# A nanobody against an EthD domain, substitution by substitution

A tryptophan, with its broad two-ring side chain, is the landmark of this site, where β-strands meet a helical stretch. The target is an EthD domain-containing protein from the fungal order Helotiales, and the binder is a nanobody. Every structure here is computed, and each substitution's effect is inferred from how a model rates the interface, with nothing measured.

Target sequence: MAPTTVTFLYPVVPVTSKPFNFEYYLATHMPWVQKSWSKFGLQKWEVMKLDPVGGYTTELIMHWESLEAFRKALEEDSVDIMADIPNFSTVSPVQIWGDVVGGN

Starting nanobody: QVQLQESGGGLVQAGGSLRLSCKASGILVRIYTMTWYRQAPGKERELVALINSDGNTNTVDSVKGRFTISRDNVQNTVYLEMNNLKPEDTAVYYCNASFFGGLLEYWGQGTQVTVSS

The two are predicted to dock like this:
């Protein structure tokens, strides 16, 4: 099974909306995700504050043992984690995934 | 456990209206792409309408202007309002929840809609 990267990209929101809450995300949401999903094969995660010129403010990159590992985590332990999104974002992320085909 | 429960089907005369409901448990409809499909006798299942997590909708041309998909995040329910029904709308209507392009996907059991002439 090839290692898989799963990426969430959070779009820029109107100035009248609450911006992405990095403090909550890093202090509360991501530690919970790590605790819950490490047993399924989440190996590493990185959060980036993006230059908004590209249309996005925030990127989460997750490194998984495989796509099947990520699918199992979603199936077994995702409802409460996904329900937390409104606490840090007013919009849903764009979801991108793929097998690692190269790297160092 | 995830369940999608359709209701609101039945027999209706042409020109009439029906409202289908899809009540979800075990998932939040606001996070998934929620889709109504239908399957007429002897035909393949076809997409009718969807609503994504941002609330944006898409409806196929054959029912555009007549069918509207909507979502109630508090009741965790997705609706299909069907107006000006025609005999060709006769089908079993299925609710579908999809995440990550179908990596995680659930189906309801379906509800029959029959439109008489």
């Amino acid at each position: 099974m090839a290692p898989t990267t799963v990426t969430f990209l959070y779009p820029v929101v109107p100035v009248t909306s609450k911006p992405f809450n990095f403090e909550y995300y890093l202090a509360t949401h991501m530690p919970w995700v790590q605790k819950s999903w490490s047993k399924f094969g989440l190996q590493k995660w990185e959060v980036m504050k993006l230059d908004p010129v590209g249309g996005y403010t925030t990127e989460l990159i997750m490194h998984w043992e495989s796509l099947e590992a990520f699918r199992k985590a979603l199936e077994e332990d995702s409802v409460d984690i996904m329900a937390d999104i409104p606490n840090f974002s007013t919009v849903s992320p764009v979801q991108i995934w793929g097998d690692v085909v190269g790297g160092n | 456990q995830v369940q999608l429960q359709e209701s609101g089907g039945g027999l209706v005369q042409a020109g009439g209206s029906l409202r289908l409901s899809c009540k979800a448990s075990g998932i939040l409809v606001r996070i998934y792409t929620m889709t109504w499909y239908r399957q007429a006798p002897g035909k393949e299942r076809e997409l009718v309408a969807l609503i994504n997590s941002d609330g944006n909708t898409n409806t196929v041309d054959s029912v555009k202007g007549r069918f509207t998909i909507s979502r109630d995040n508090v009741q965790n329910t997705v609706y299909l309002e069907m107006n000006n029904l025609k005999p060709e709308d006769t089908a079993v209507y299925y609710c579908n929840a999809s995440f990550f392009g179908g990596l995680l996907e659930y189906w309801g059991q379906g509800t029959q809609v029959t439109v008489s002439s």

Numbering runs sequentially along each chain, without an antibody scheme. Initially, the nanobody's CDR3 loop lies across the target's strands, including that tryptophan, W97, and neighbouring helical residues. CDR1 meets target M82 and A83, while CDR2 hydrogen-bonds to target S92. Each round alters the working design, the best so far, and all substitutions are in the nanobody.

## Round 1: F99Q/L103Q

In CDR3, F99 contacts target L74, M82 and Q95, and L103 contacts target L67, F70 and R71. In silico, affinity declines sharply with F99Q/L103Q, and the model cannot place the nanobody reliably. Polar amides probably suit this greasy surface poorly, though either substitution could be responsible.

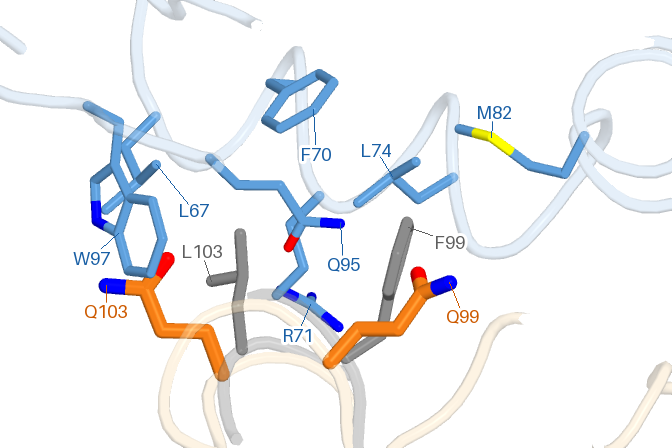
F99Q/L103Q overlaid on the earlier pose near target F70, L74 and M82, with old side chains gray, new ones orange and target residues blue. Each close-up shows one of several predicted models, with close polar atoms joined by dashes; the text goes by what most predictions agree on, which may be fewer bonds.

## Round 2: S53G

S53, in CDR2, hydrogen-bonds to target S92. With S53G, the predicted hold tightens, and this becomes the working design. Glycine only grazes S92, but the backbone of nanobody I31 now bonds to it. Nanobody L103 gains target W97, while contacts with target M82, R71 and E75 are lost. The benefit may come from the loops resettling.

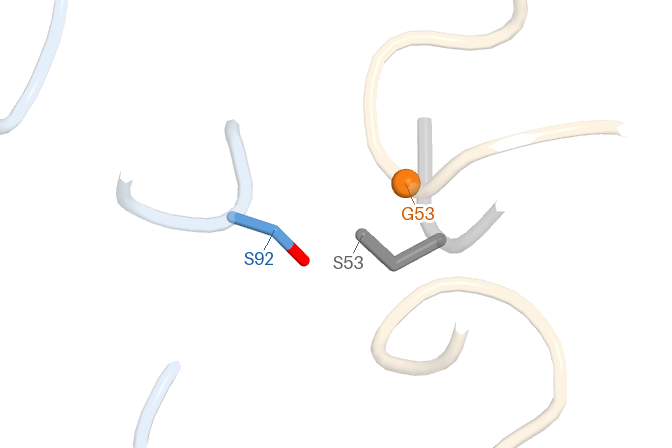
S53G beside target S92.

## Round 3: R30K/Y106K

R30, in CDR1, rests against target P86, and Y106, in CDR3, brushes target V79. My guess from the prediction is that R30K/Y106K weakens binding. No dependable pose emerges, so the two lysines' effects cannot be separated, and the pair is dropped.

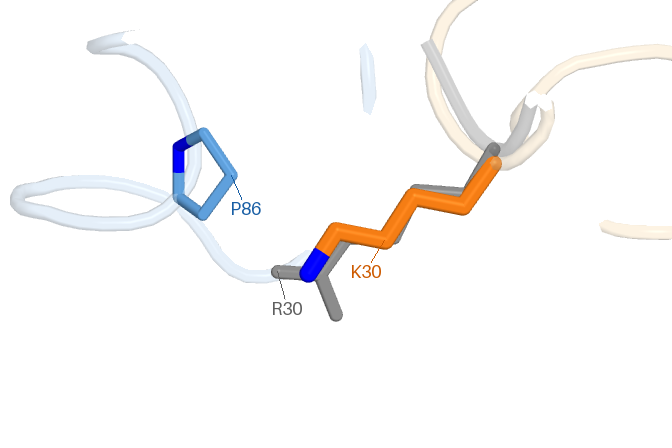
R30K overlaid on the earlier pose beside target P86.

## Round 4: Y32R

Y32, in CDR1, makes only glancing contact with target M82. The Y32R variant looks like a much worse binder in the model, which finds no convincing placement. So light a contact does not explain this; perhaps the tyrosine supports the nanobody's own loops.

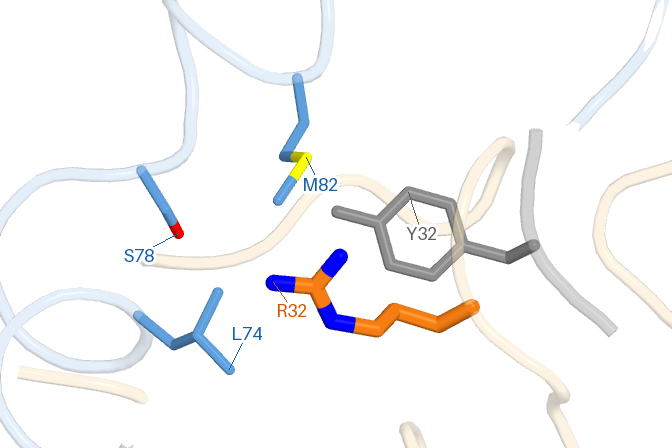
Y32R near target L74, S78 and M82.

## Round 5: F100W

F100, in CDR3, nestles among target V6, F8, F70, L74, Q95 and W97, and its backbone hydrogen-bonds to Q95. If you make F100W, predicted binding drops steeply and the pose becomes uncertain. Tryptophan is also aromatic, but probably too bulky for this pocket.

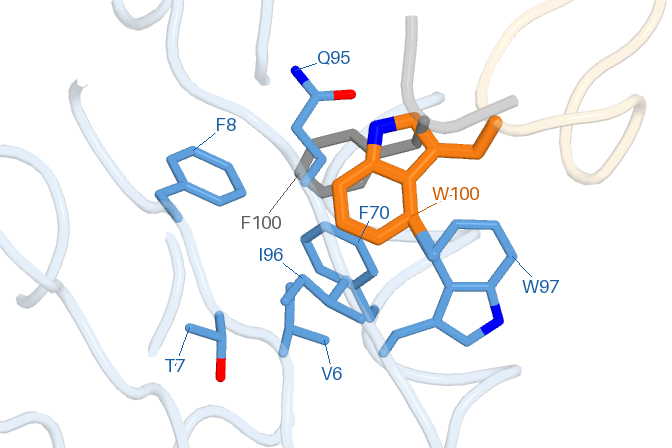
F100W among target V6, F8, F70, Q95 and W97.

## Round 6: F99R

F99 now lies against target M82 and Q95. In silico, the F99R variant's affinity falls far below the working design's, with no trustworthy pose. A likely reason is the cost of burying a charge beside methionine.

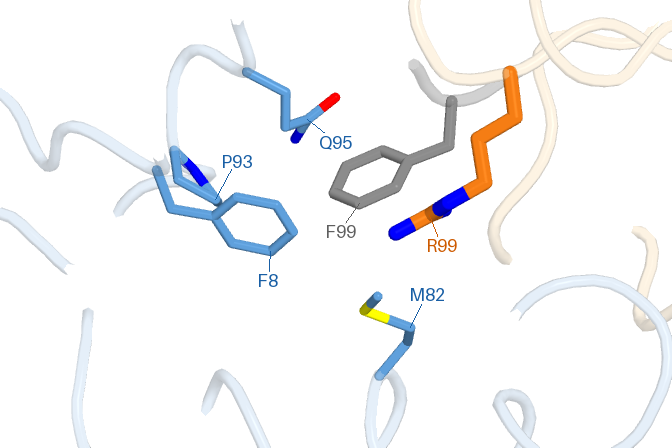
F99R near target F8, M82, P93 and Q95.

## Round 7: G101Y

G101, in CDR3, skims target Q95 and W97. With G101Y, the modelled hold loosens, so glycine stays. The tyrosine does settle against W97, but nanobody I31 loses its backbone bond to target S92. The ring may shift the nanobody, costing more than the new contact earns.

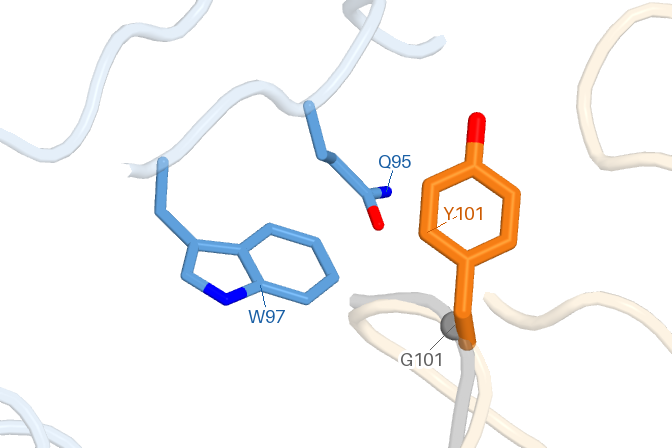
G101Y beside target Q95 and W97.

## Round 8: G26M

G26, in CDR1, hardly reaches target V79. Going by the model, my guess is that G26M strengthens binding, and it joins the working design. Methionine makes proper contact with V79, plausibly covering a nonpolar patch that glycine leaves exposed.

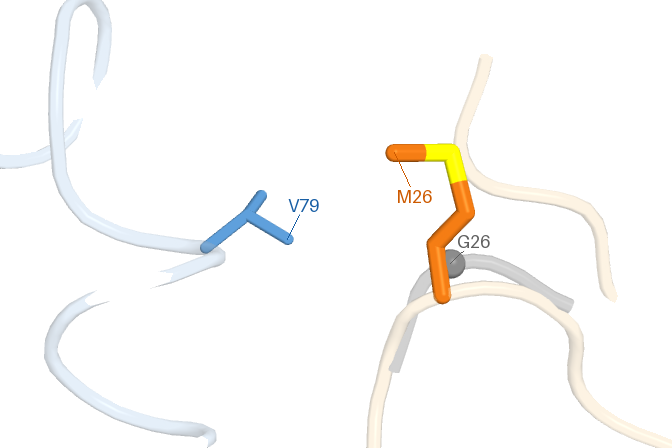
G26M beside target V79.

## Round 9: F99L

F99 at this point touches target M82, P93 and Q95. The F99L variant looks like a better binder in the prediction and is kept.

Leucine retains only M82, but nanobody I31 gains M82 too, L103 gains target L67, and the backbone bond to target S92 passes from I31 to R30. F100 loses target L74. A smaller side chain that is still hydrophobic may let its neighbours seat better.

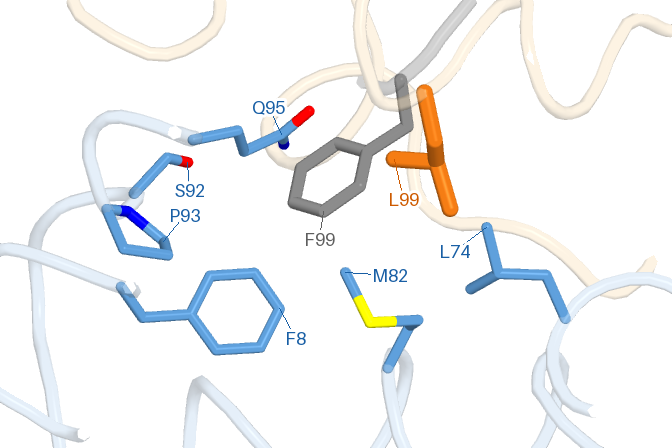
F99L near target M82, P93 and Q95.

## Round 10: Y32Q/L104F

Y32 lightly touches target V79 and M82, while L104, in CDR3, leans on target L74 and E75. If you make Y32Q/L104F, expected binding plunges and no pose is credible. Round 4 casts suspicion on losing Y32, but the bulkier phenylalanine could also contribute.

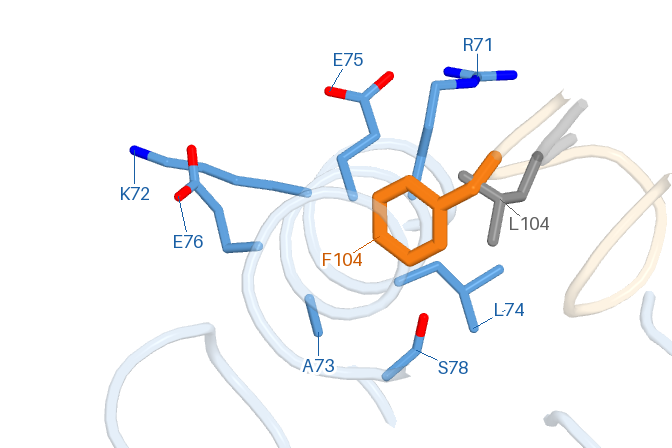
L104F overlaid on the earlier pose near target L74, E75 and S78.

## Round 11: I31R

I31, in CDR1, sits against target M82 and I85. In silico, affinity declines severely with I31R, and the model settles on no arrangement. Both partners are hydrophobic, so a long, charged side chain probably fits badly.

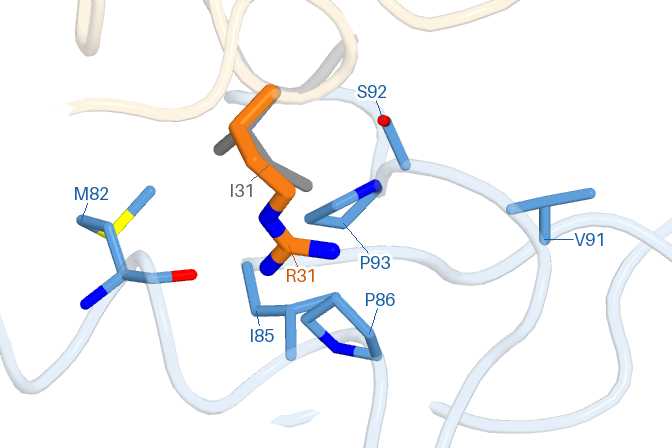
I31R overlaid on the earlier pose near target M82, I85 and P86.

## Round 12: F100L

F100 contacts target V6, F8, F70, Q95 and W97. With F100L, the predicted hold loosens greatly. Leucine keeps F70, Q95, W97 and the backbone bond to Q95, but loses V6 and F8. It apparently underfills the pocket, so being hydrophobic is not enough here.

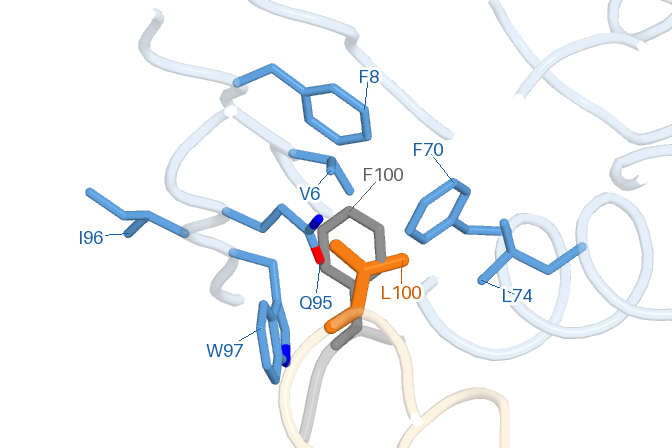
F100L among target V6, F8, F70, Q95 and W97.

## Round 13: R30Q/G53T

R30 hydrogen-bonds to the backbone of target S89 and, through its own backbone, to target S92, which G53 just grazes. My guess, based on the modelling, is that R30Q/G53T strengthens binding, and both are carried forward.

Q30 keeps only the S92 bond, and T53 lightly touches target S92, P93 and Q95. Nanobody I31 gains contact with S92, and F100 with target I96. The fit along this stretch may be closer, but neither substitution can be credited alone.

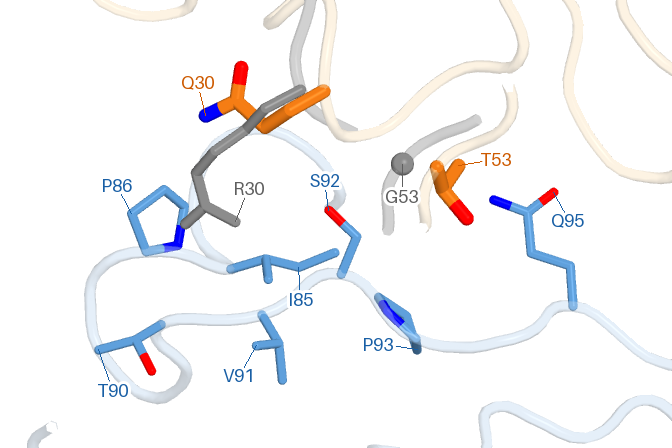
R30Q/G53T near target P86, S92, P93 and Q95.

## Round 14: L104R

L104 rests on target L74 and E75. The L104R variant looks neither better nor worse in the model, so leucine remains. Arginine keeps both contacts, perhaps because its nonpolar stem substitutes for leucine while its charge stays in water.

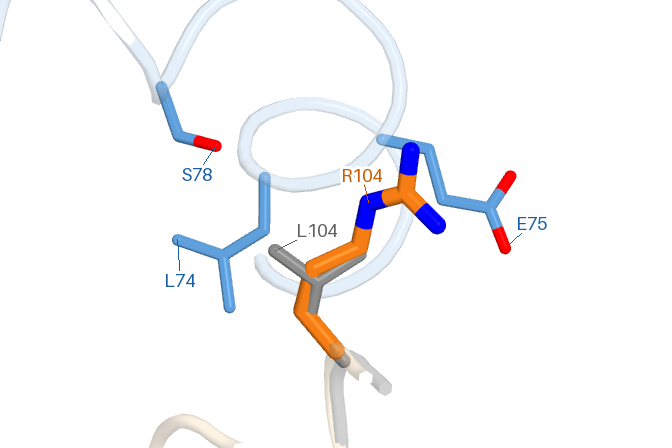
L104R beside target L74, E75 and S78.

## Round 15: L103A

L103 spans target L67, F70, R71 and L74. If you make L103A, computed binding goes far down. Alanine keeps only R71; nanobody I31 also loses target S92 and a backbone bond to target Q95, and F100 loses target I96. The leucine seems both to cover the helix and to steady the wider interface.

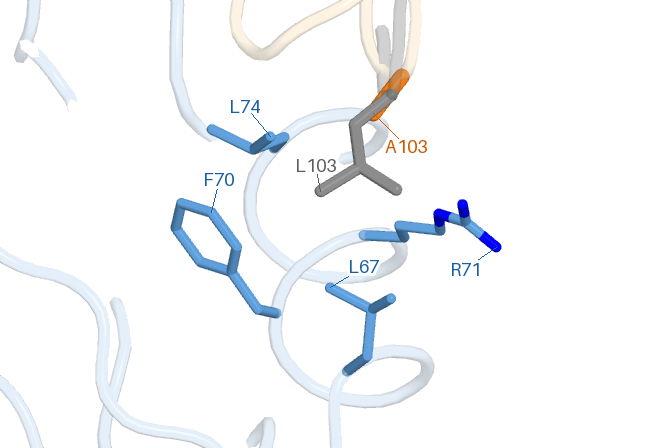
L103A near target L67, F70, R71 and L74.

## Round 16: F100Y

F100 is surrounded by target V6, F8, F70, Q95, I96 and W97. In silico, the F100Y variant's affinity drops far below the working design's, and its placement is unreliable. The added hydroxyl probably lacks room or a hydrogen-bond partner in the pocket.

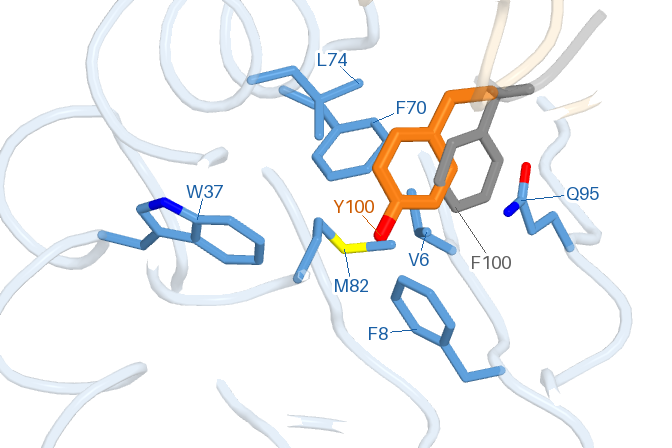
F100Y overlaid on the earlier pose near target V6, F8, W37 and F70.

## Round 17: Y106F

Y106 brushes target S78 and V79. With Y106F, the predicted hold is essentially unchanged, and the substitution is not adopted. Phenylalanine still grazes V79, nanobody V2 gains contact there, and F100 loses target I96. The hydroxyl appears dispensable.

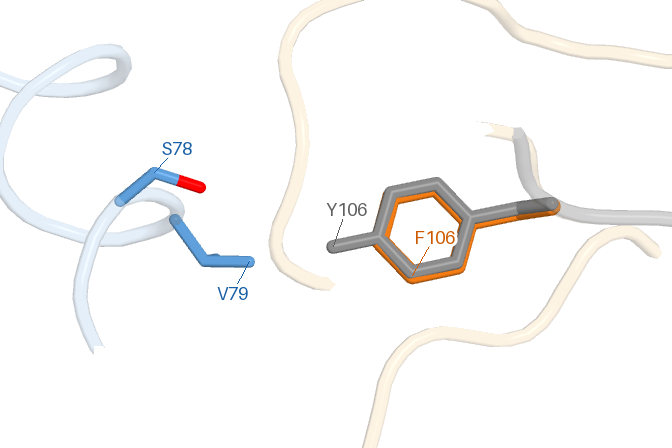
Y106F beside target S78 and V79.

## Round 18: Y106N

The same Y106 makes only those faint contacts with target S78 and V79. My guess from the prediction is that Y106N leaves binding about the same, so tyrosine stays. Asparagine makes no consistent target contact, suggesting that the ring contributes little too.

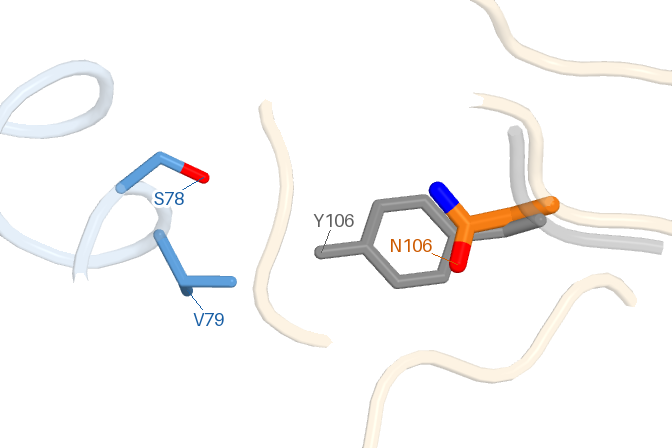
Y106N near target S78 and V79.

## Round 19: F100R

F100 still fills its pocket, with its backbone bonded to target Q95. The F100R variant looks like a far worse binder in the model, which offers no secure pose. Arginine probably brings a charge into a space suited to a nonpolar ring.

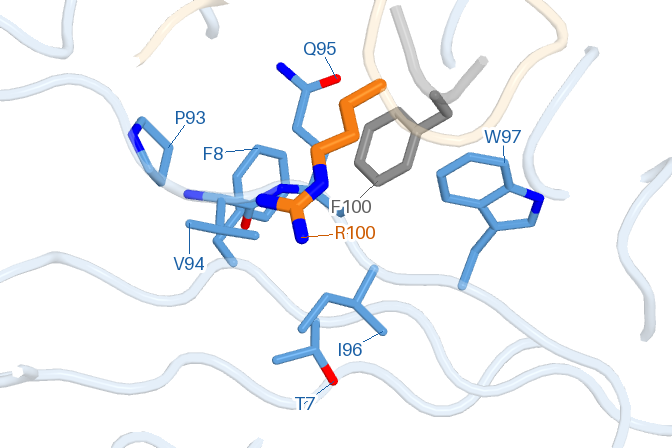
F100R overlaid on the earlier pose near target F8, Q95 and W97.

## The resulting design

The best design comes from round 13 and carries G26M/R30Q/S53T/F99L relative to the start. It is predicted to bind far better than the starting nanobody, with a confidently modelled interface.

Final sequence: QVQLQESGGGLVQAGGSLRLSCKASMILVQIYTMTWYRQAPGKERELVALINTDGNTNTVDSVKGRFTISRDNVQNTVYLEMNNLKPEDTAVYYCNASLFGGLLEYWGQGTQVTVSS

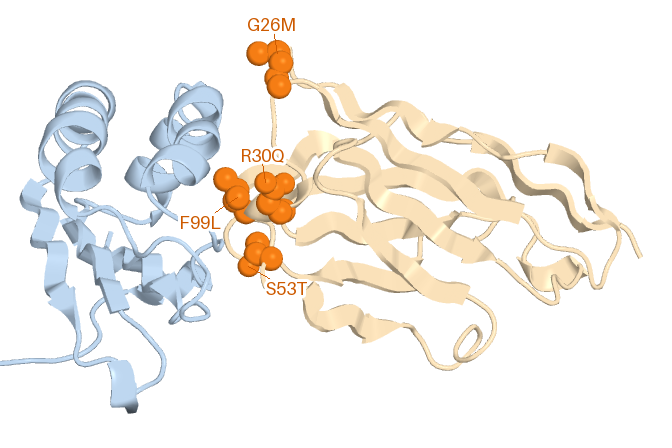
The whole final complex, with the target pale blue, the nanobody pale orange and side chains that differ from the start as orange spheres.

## What this target wants from a binder

Above all, the predictions favor phenylalanine at nanobody position 100, filling the pocket of target V6, F8, F70, I96 and W97 while its backbone bonds to Q95. Larger, smaller, hydroxylated and charged replacements all fare far worse.

Around it, they favor aliphatic side chains: L103 on the target's L67–L74 helical face, L99 against target M82, I31 against target M82 and I85, and M26 over target V79. Backbone bonds from nanobody Q30 and I31 to target S92 and Q95 complete the modelled interface, with Q30 and T53 supported only as a pair.

The predictions argue against arginine at nanobody positions 31 and 99, shrinking L103, putting tyrosine at 101, or replacing Y32 despite its faint contact. They leave more freedom at the rim, where position 104 accepts arginine and 106 accepts phenylalanine or asparagine, without a predicted gain.